# Side-chain chemistry at a nanobody–phosphoesterase interface

A surface that mixes acidic and hydrophobic side chains poses a chemical problem: a binder must cover the nonpolar patches without stranding polar groups away from water. The site on this phosphoesterase was such a surface, formed by strands and their neighbouring loops and helices.

Target sequence, possibly one domain of the protein: MKIGIISDSHDNIEAIDRAVELLNKEYVQLTIHLGDIVSPFCFDYFRRLKSDFIGIFGNNDGEVLFLQQKSEGKLFKPPYEIEIEGKDFILMHEPFGINKLANEYDYVLYGHLHRIDIRQTQKGMIINPGELCGCLTKRRTMAILDTAKNTVKLMDV

Starting nanobody: QVQLVETGGGLVQAGGSLRLSCAASGNSIRNFMLGWYRQAPGKQRELVAAIIKKGITFYADSVQGRFTISRDNAKNAVYLQMNSLTPEDTAVYFCNALRVTFYDGLRIENYWGQGTQVTVSS

Predicted starting complex, target first:
Amino acid sequence: MKIGIISDSHDNIEAIDRAVELLNKEYVQLTIHLGDIVSPFCFDYFRRLKSDFIGIFGNNDGEVLFLQQKSEGKLFKPPYEIEIEGKDFILMHEPFGINKLANEYDYVLYGHLHRIDIRQTQKGMIINPGELCGCLTKRRTMAILDTAKNTVKLMDV
Amino acid sequence: QVQLVETGGGLVQAGGSLRLSCAASGNSIRNFMLGWYRQAPGKQRELVAAIIKKGITFYADSVQGRFTISRDNAKNAVYLQMNSLTPEDTAVYFCNALRVTFYDGLRIENYWGQGTQVTVSS
Repeated sequence: MKIGIISDSHDNIEAIDRAVELLNKEYVQLTIHLGDIVSPFCFDYFRRLKSDFIGIFGNNDGEVLFLQQKSEGKLFKPPYEIEIEGKDFILMHEPFGINKLANEYDYVLYGHLHRIDIRQTQKGMIINPGELCGCLTKRRTMAILDTAKNTVKLMDV
Repeated sequence: QVQLVETGGGLVQAGGSLRLSCAASGNSIRNFMLGWYRQAPGKQRELVAAIIKKGITFYADSVQGRFTISRDNAKNAVYLQMNSLTPEDTAVYFCNALRVTFYDGLRIENYWGQGTQVTVSS
């Protein structure tokens, strides 16, 4: 199963629009946003995803009620657990206890640091897709996880 | 279907303790992330404590070291032990059960209790 993983989009509409196009071309079944969307109006673009969508709030997501409305209830307070086809995922914005959680979860996903972190673990992977916005690093990135192969494709946006 | 009912709220003096209970009926909560939230008048509902199905616990900074969340899957219940209470802990406390799965589509099961009032007098 292919899962799109994005984080820290920070109102970069151009990056969001391009990411949606790429995610649709890759035929991902689910897109996970790891927080710092910021403007609720970014959902006018995320609504173009052909996949399902879930996300978590980041530390810069201040318009909580409006974000909930625009996402149609698909944003959750981290830490957040999801079971995907028998695999256990934990979603965080700010990382906490990553290495300990990797012993309990197949996939540990986090954002916030605006840094790519893709590591194999005993059970699966630790994944930070980097920043979609490119605002701190000048590099717009996202990840596509293949749970069947236990591999990540890092993509420039 | 899951229905949640909170009990154990009430009036307590500052420095005191209360234990909240949340009984679930219908389906088992074994595979749910369970939480306690609170809402003071004029404020947004905030997370107090959460316990995931694997038993790892998370706490708001304001309650860390004073509150303890626990679950009893055999009794289909979740608890919040609240110690060293202050007037700032006064709120309606809500039990939450959340399960998100993806198999052949996204499924979100998100259940709330009706809440129990906790009032801490100075």

All structures and binding outcomes described here came from computation, not experiment. At each step, a script made one or more substitutions in the baseline, the best design up to that point, and the result was compared with that baseline. Residues are numbered sequentially along each chain, not by an antibody scheme.

## Step 1: F102P

Proline replaced F102 in the binder's CDR3. The phenylalanine had rested against target M1, Q29, L30, D52 and I84, while its backbone hydrogen-bonded to those of target E83 and E85. Predicted affinity fell sharply, and F102 was kept. The variant could not be placed reliably on the target, perhaps because proline lacks the amide hydrogen needed for such backbone pairing.

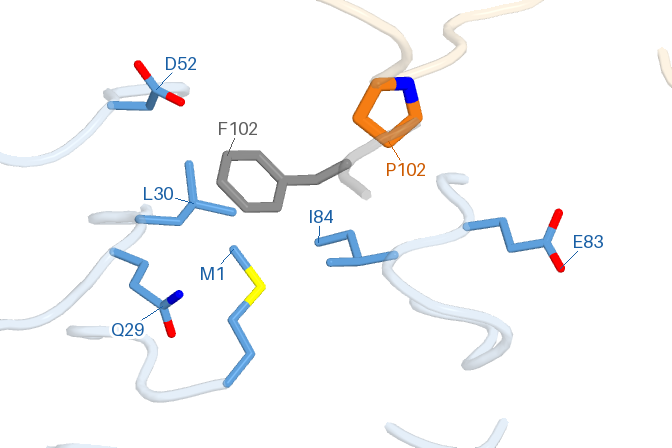
F102P near target M1, L30, E83 and I84, with the old side chain in gray, the new in orange and target residues in blue. Dashes in these pictures mark polar contacts in a single prediction; the text goes by what most predictions agree on, which may be fewer bonds.

## Step 2: L98K

Binder L98, a CDR3 residue lying against target F76 and Y80, became lysine. The variant was a poorer predicted binder and was set aside. Lysine touched Y80 but lost F76, suggesting that a charged chain covered this aromatic patch less well.

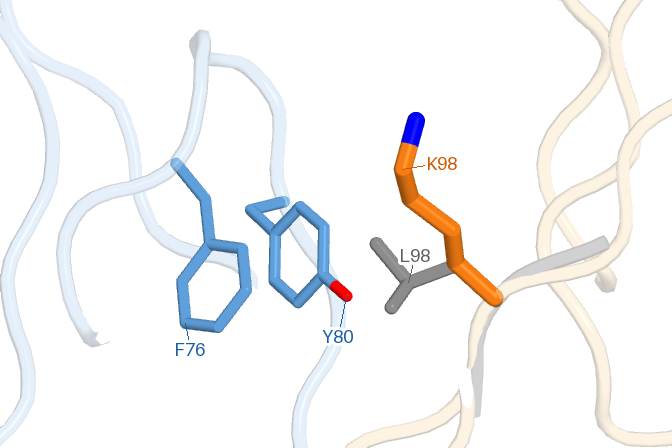
L98K beside target F76 and Y80.

## Step 3: L106F

Further along CDR3, phenylalanine replaced L106, which had touched target D52, I54 and K74. The design came out behind in the prediction and was dropped. The ring additionally reached target L30, F53 and I82, but binder F102 lost target Q29, so the extra bulk may have disturbed the loop.

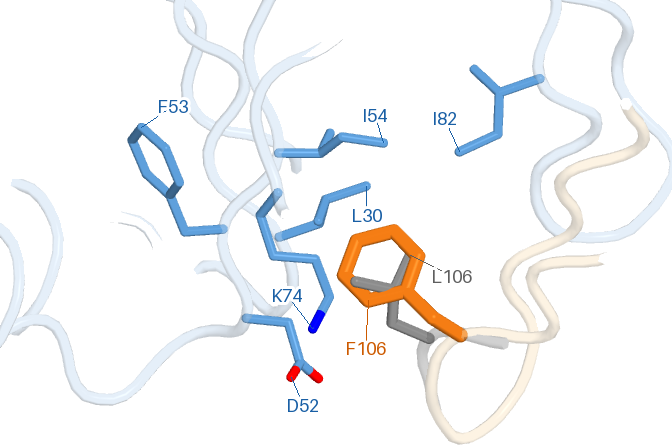
L106F among target L30, D52, F53, I54, K74 and I82.

## Step 4: V100T

Threonine replaced CDR3 residue V100, which had sat against target Y80 and I82 and paired with the backbone of target E83. Predicted affinity rose greatly, and V100T entered the baseline. Threonine, nearly the same shape as valine, preserved those contacts and added a hydrogen bond to Y80, the probable source of the gain. Elsewhere, binder F58 reached target M92, and binder I108 reached target I54.

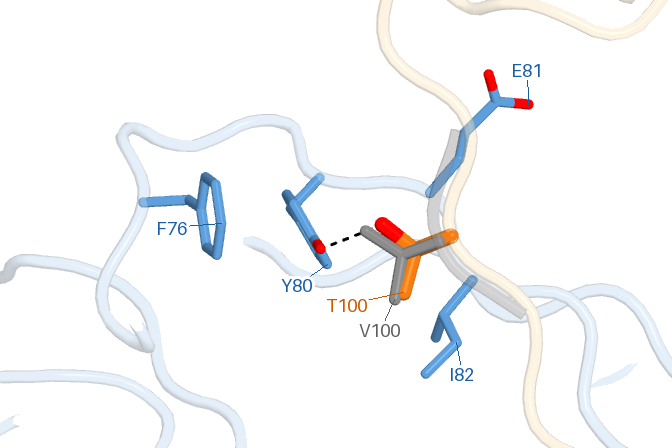
V100T with target F76, Y80, E81 and I82.

## Step 5: F102I

Binder F102, still spanning target M1, Q29, L30, D52 and I84, was changed to isoleucine. By the model, this variant was less likely to bind, so the baseline stood. Backbone pairing survived, but the side chain now met target L30, I82 and I84, and binder L106 and I108 lost contacts. Branching close to the backbone may have limited its reach toward M1.

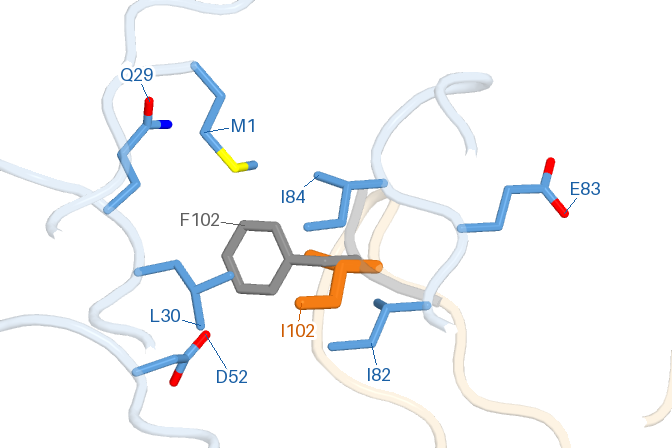
F102I near target M1, L30, I82 and I84.

## Step 6: K53H

In CDR2, histidine replaced K53, which had formed a salt bridge with target D88 and a hydrogen bond from its backbone to target E81. The substitution was predicted to be neutral and was not retained. Histidine kept the backbone bond and gained packing and hydrogen bonding with E81, which plausibly offset the lost salt bridge.

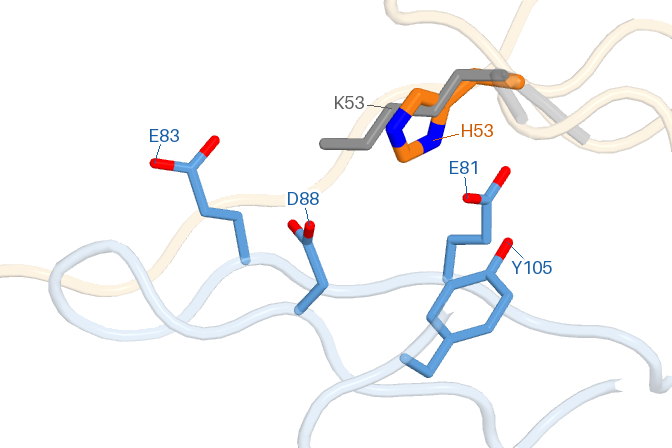
K53H beside target E81, E83, D88 and Y105.

## Step 7: F102M

Methionine took the place of binder F102 on the patch formed by target M1, Q29, L30, D52 and I84. Predicted affinity hardly moved, and phenylalanine stayed. Methionine retained M1, Q29, I84 and the backbone pairing, implying that a flexible hydrophobic chain could stand in for the ring.

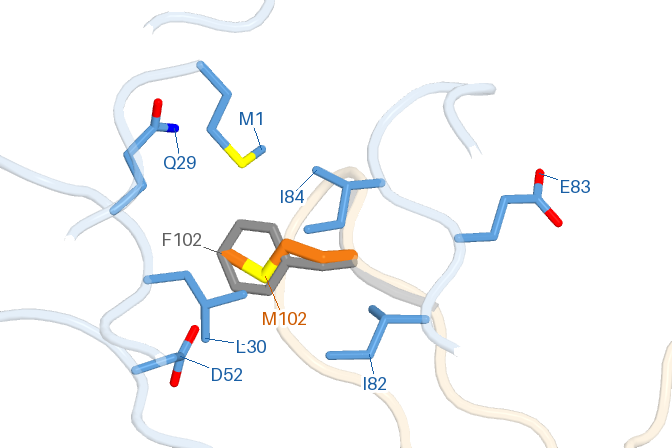
F102M near target M1, Q29 and I84.

## Step 8: L106Y

Binder L106, next to target D52, I54 and K74, became tyrosine. This design came out far behind in the prediction and was discarded. Tyrosine hydrogen-bonded to the backbone of target F53 and I54, yet binder F58, L98 and F102 each lost a contact. Accommodating the large, polar ring probably shifted the wider interface.

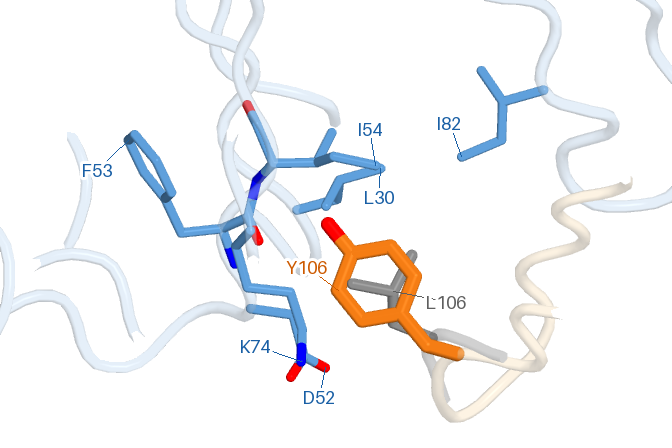
L106Y among target D52, F53, I54 and K74.

## Step 9: T100A

Alanine replaced binder T100, which had hydrogen-bonded to target Y80 and lain against Y80 and I82. The result was a much poorer predicted binder, so threonine remained. Alanine still touched both residues and paired with the target backbone, but binder F58, L98 and I108 lost contacts. As with valine, the missing hydroxyl was the likely deficit.

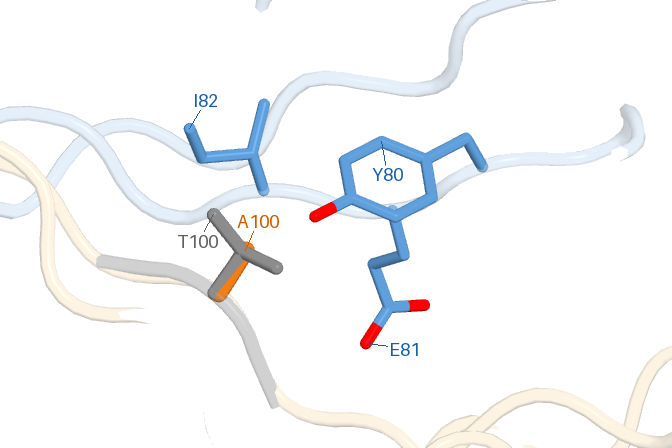
T100A with target Y80, E81 and I82.

## Step 10: L106K

Lysine was substituted for binder L106, between target D52, I54 and K74. The change was predicted to be strongly deleterious and was rejected. Lysine touched I54 and hydrogen-bonded to the backbone of target F53, but formed no salt bridge with D52, and packing was lost elsewhere. Its charge may have been poorly compensated near K74.

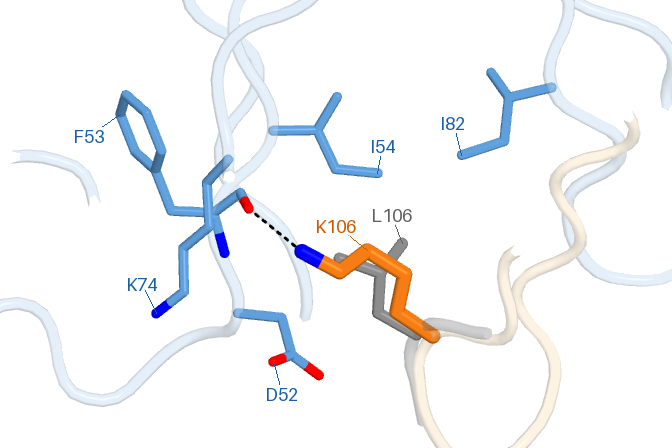
L106K beside target D52, F53, I54 and K74.

## Step 11: I52T

The binder's I52, a CDR2 residue touching target E81 and Y105, became threonine. This gave a better predicted binder, which became the baseline. Threonine stayed against Y105 and hydrogen-bonded to it, while binder K53 gained a salt bridge with target E83 and binder K54 settled against target D88. A smaller, polar residue apparently suited these polar surroundings.

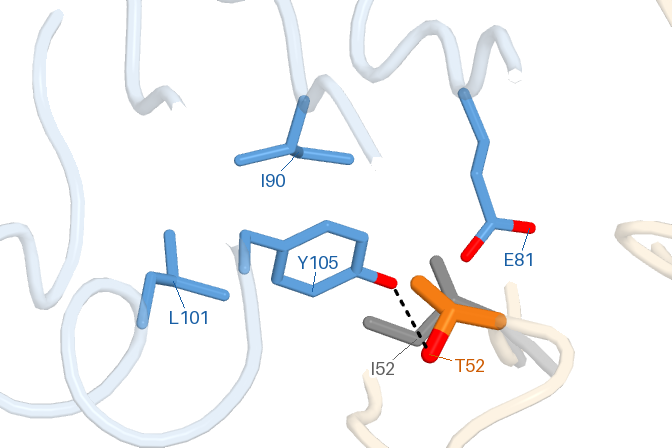
I52T near target E81, I90, L101 and Y105.

## Step 12: K54Y, I56F, L98F and F102I

Four substitutions came together: K54Y and I56F in CDR2, and L98F and F102I in CDR3. Binder K54 had formed a salt bridge with target D88 and a hydrogen bond to the backbone of target E104. Binder I56 had touched target L101 and E104, L98 the target's F76 and Y80, and F102 the patch around target M1 and I84.

Predicted affinity fell, and none was adopted. Y54 exchanged the salt bridge for a hydrogen bond and lost the bond to E104, F56 added target K100 and Y105, F98 kept its partners, and I102 again lost M1. F102I had been unfavorable alone and may have contributed, but the effects could not be separated.

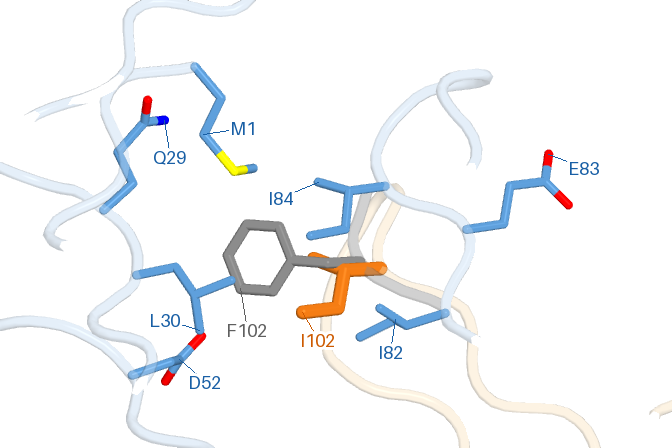
F102I, one of this step's substitutions, near target M1, L30, I82 and I84.

## Step 13: Y103H

Histidine replaced CDR3 residue Y103, which had lain against target E83 and E85 and hydrogen-bonded to E83 and the backbone of target G86. The two designs came out about level in the prediction, leaving the baseline unchanged. Histidine touched only E85, so the tyrosine's hydrogen bonds seemingly offered little net benefit.

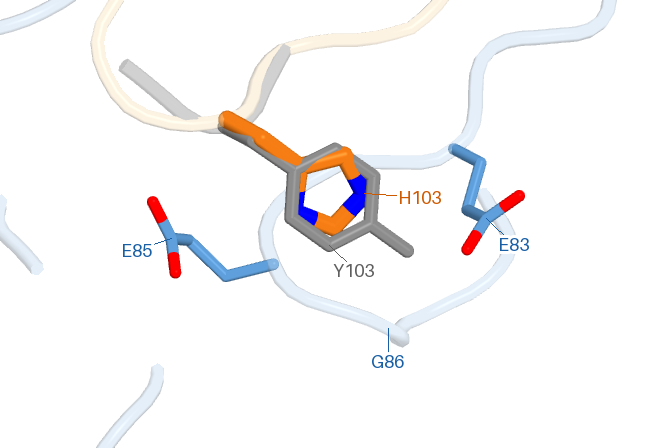
Y103H with target E83, E85 and G86.

## Step 14: F58L

In CDR2, F58 had covered target P79, F96 and L101 before being changed to leucine. The model made this variant less likely to bind, and it was not kept. Leucine reached only P79, and binder K54 lost its hydrogen bond to target E104. The ring was probably needed to span this hydrophobic patch.

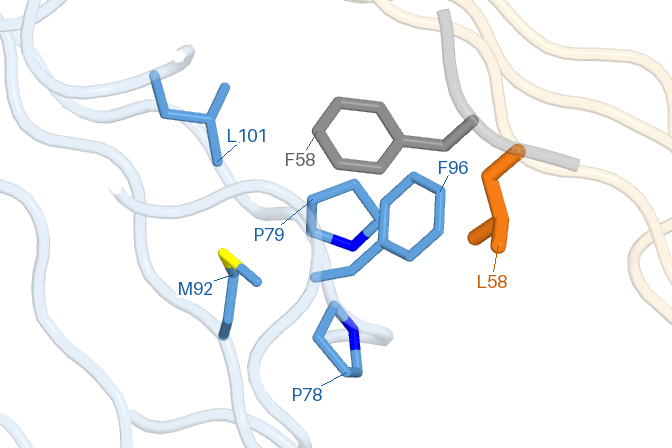
F58L near target P79, M92, F96 and L101.

## Step 15: I56M

Methionine replaced binder I56, which had contacted target L101 and E104. Predicted affinity was essentially unchanged, and isoleucine stayed. Methionine kept L101 and traded E104 for target K100, apparently an even exchange.

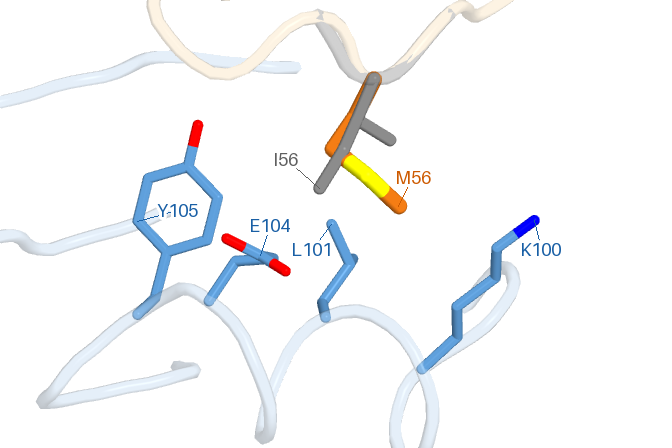
I56M beside target K100, L101, E104 and Y105.

## Step 16: M33L, T57P, F102L and Y103H

This step combined M33L in CDR1, T57P in CDR2, and F102L and Y103H in CDR3. Binder M33 had touched target P79 and E81, whereas T57 had no lasting contact with the target. Binder F102 had covered the patch around target M1 and I84, and Y103 had engaged target E83, E85 and G86.

The combination came out ahead in the prediction, and all four were carried forward. L33 kept P79, P57 still had no stable partner, L102 met target M1, L30 and I84 with its backbone pairing intact, and H103 touched E85. Binder A50 gained target P79, and binder F58 gained target I90, hinting at a subtly altered fit. Y103H alone had been neutral, and no single substitution could be credited.

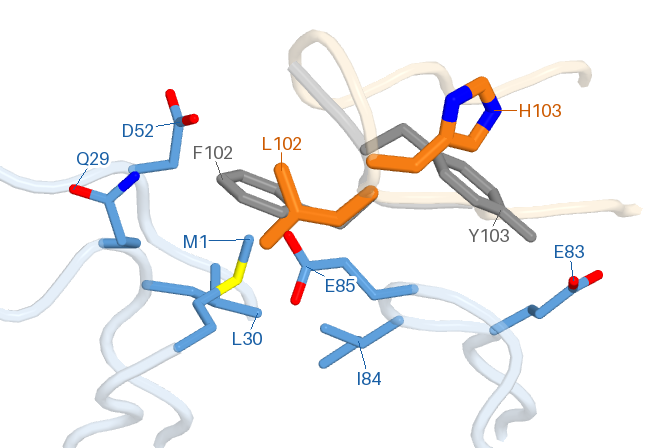
F102L and Y103H near target M1, L30, E83, I84 and E85.

## Step 17: T100V

Binder T100, still hydrogen-bonded to target Y80 and touching target I82, was returned to valine. Predicted affinity dropped steeply, so threonine was retained. Valine kept the packing and backbone pairing and even reached target I54, but could not hydrogen-bond to Y80, which again pointed to the hydroxyl.

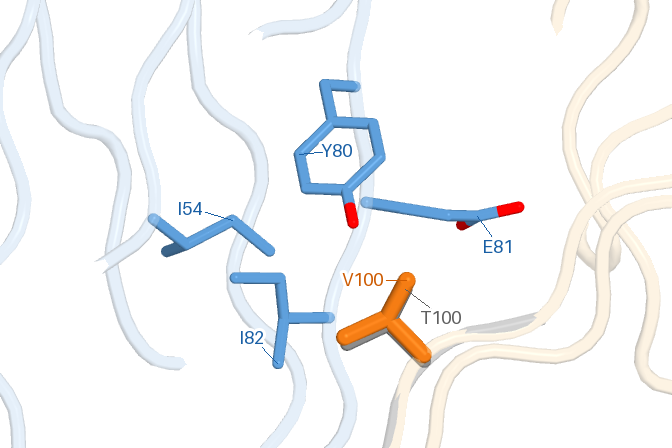
T100V with target I54, Y80, E81 and I82.

## Step 18: L106F

Phenylalanine replaced binder L106, which in this baseline touched target D52 and I54. The substitution was predicted to be deleterious and was not adopted. The ring added target L30 and I82, but binder F58 lost target I90 and binder I108 lost target I54. Local gains again seemed to cost fit elsewhere.

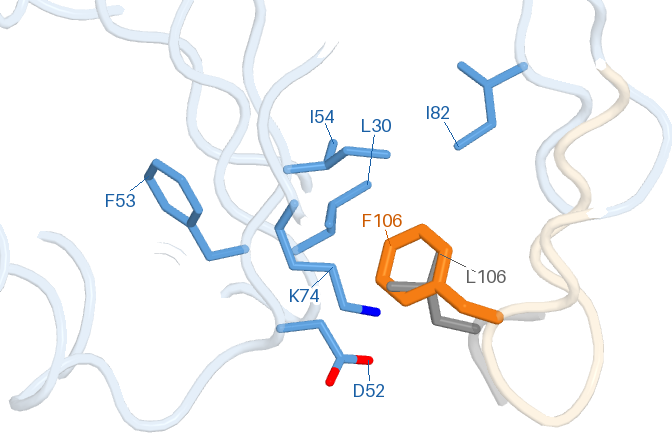
L106F among target L30, D52, I54 and I82.

## The design carrying M33L, I52T, T57P, V100T, F102L and Y103H

The best design was that of step 16, a far better predicted binder than the starting nanobody, with a confidently modelled interface.

Final sequence: QVQLVETGGGLVQAGGSLRLSCAASGNSIRNFLLGWYRQAPGKQRELVAAITKKGIPFYADSVQGRFTISRDNAKNAVYLQMNSLTPEDTAVYFCNALRTTLHDGLRIENYWGQGTQVTVSS

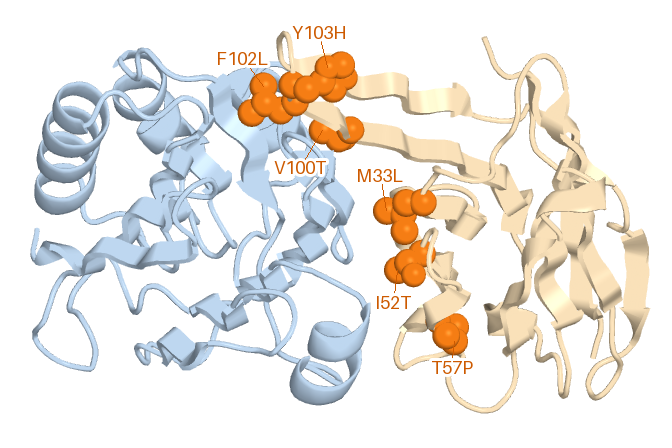
The final complex, with the target in pale blue, the binder in pale orange and side chains that differ from the start as orange spheres.

The predictions favored small hydroxyl-bearing residues opposite the target's tyrosines: above all threonine at binder position 100, facing Y80, and also at position 52, facing Y105. Binder positions 100 and 102 paired with the target backbone at E83 and E85. Around these bonds, the model preferred hydrophobic residues of fitting size, with binder F58 across target P79, F96 and L101, binder L98 on target F76 and Y80, and binder L106 against target I54. Position 102 accepted phenylalanine, methionine or, within a combination, leucine, all of which reached target M1. Binder positions 53, 56 and 103 each tolerated the one substitution tested there alone.

The predictions disfavored proline or isoleucine at binder position 102, lysine at 98, leucine at 58 and loss of the hydroxyl at 100. They also disfavored aromatic residues or lysine at 106, where new local contacts repeatedly came with losses elsewhere in the interface.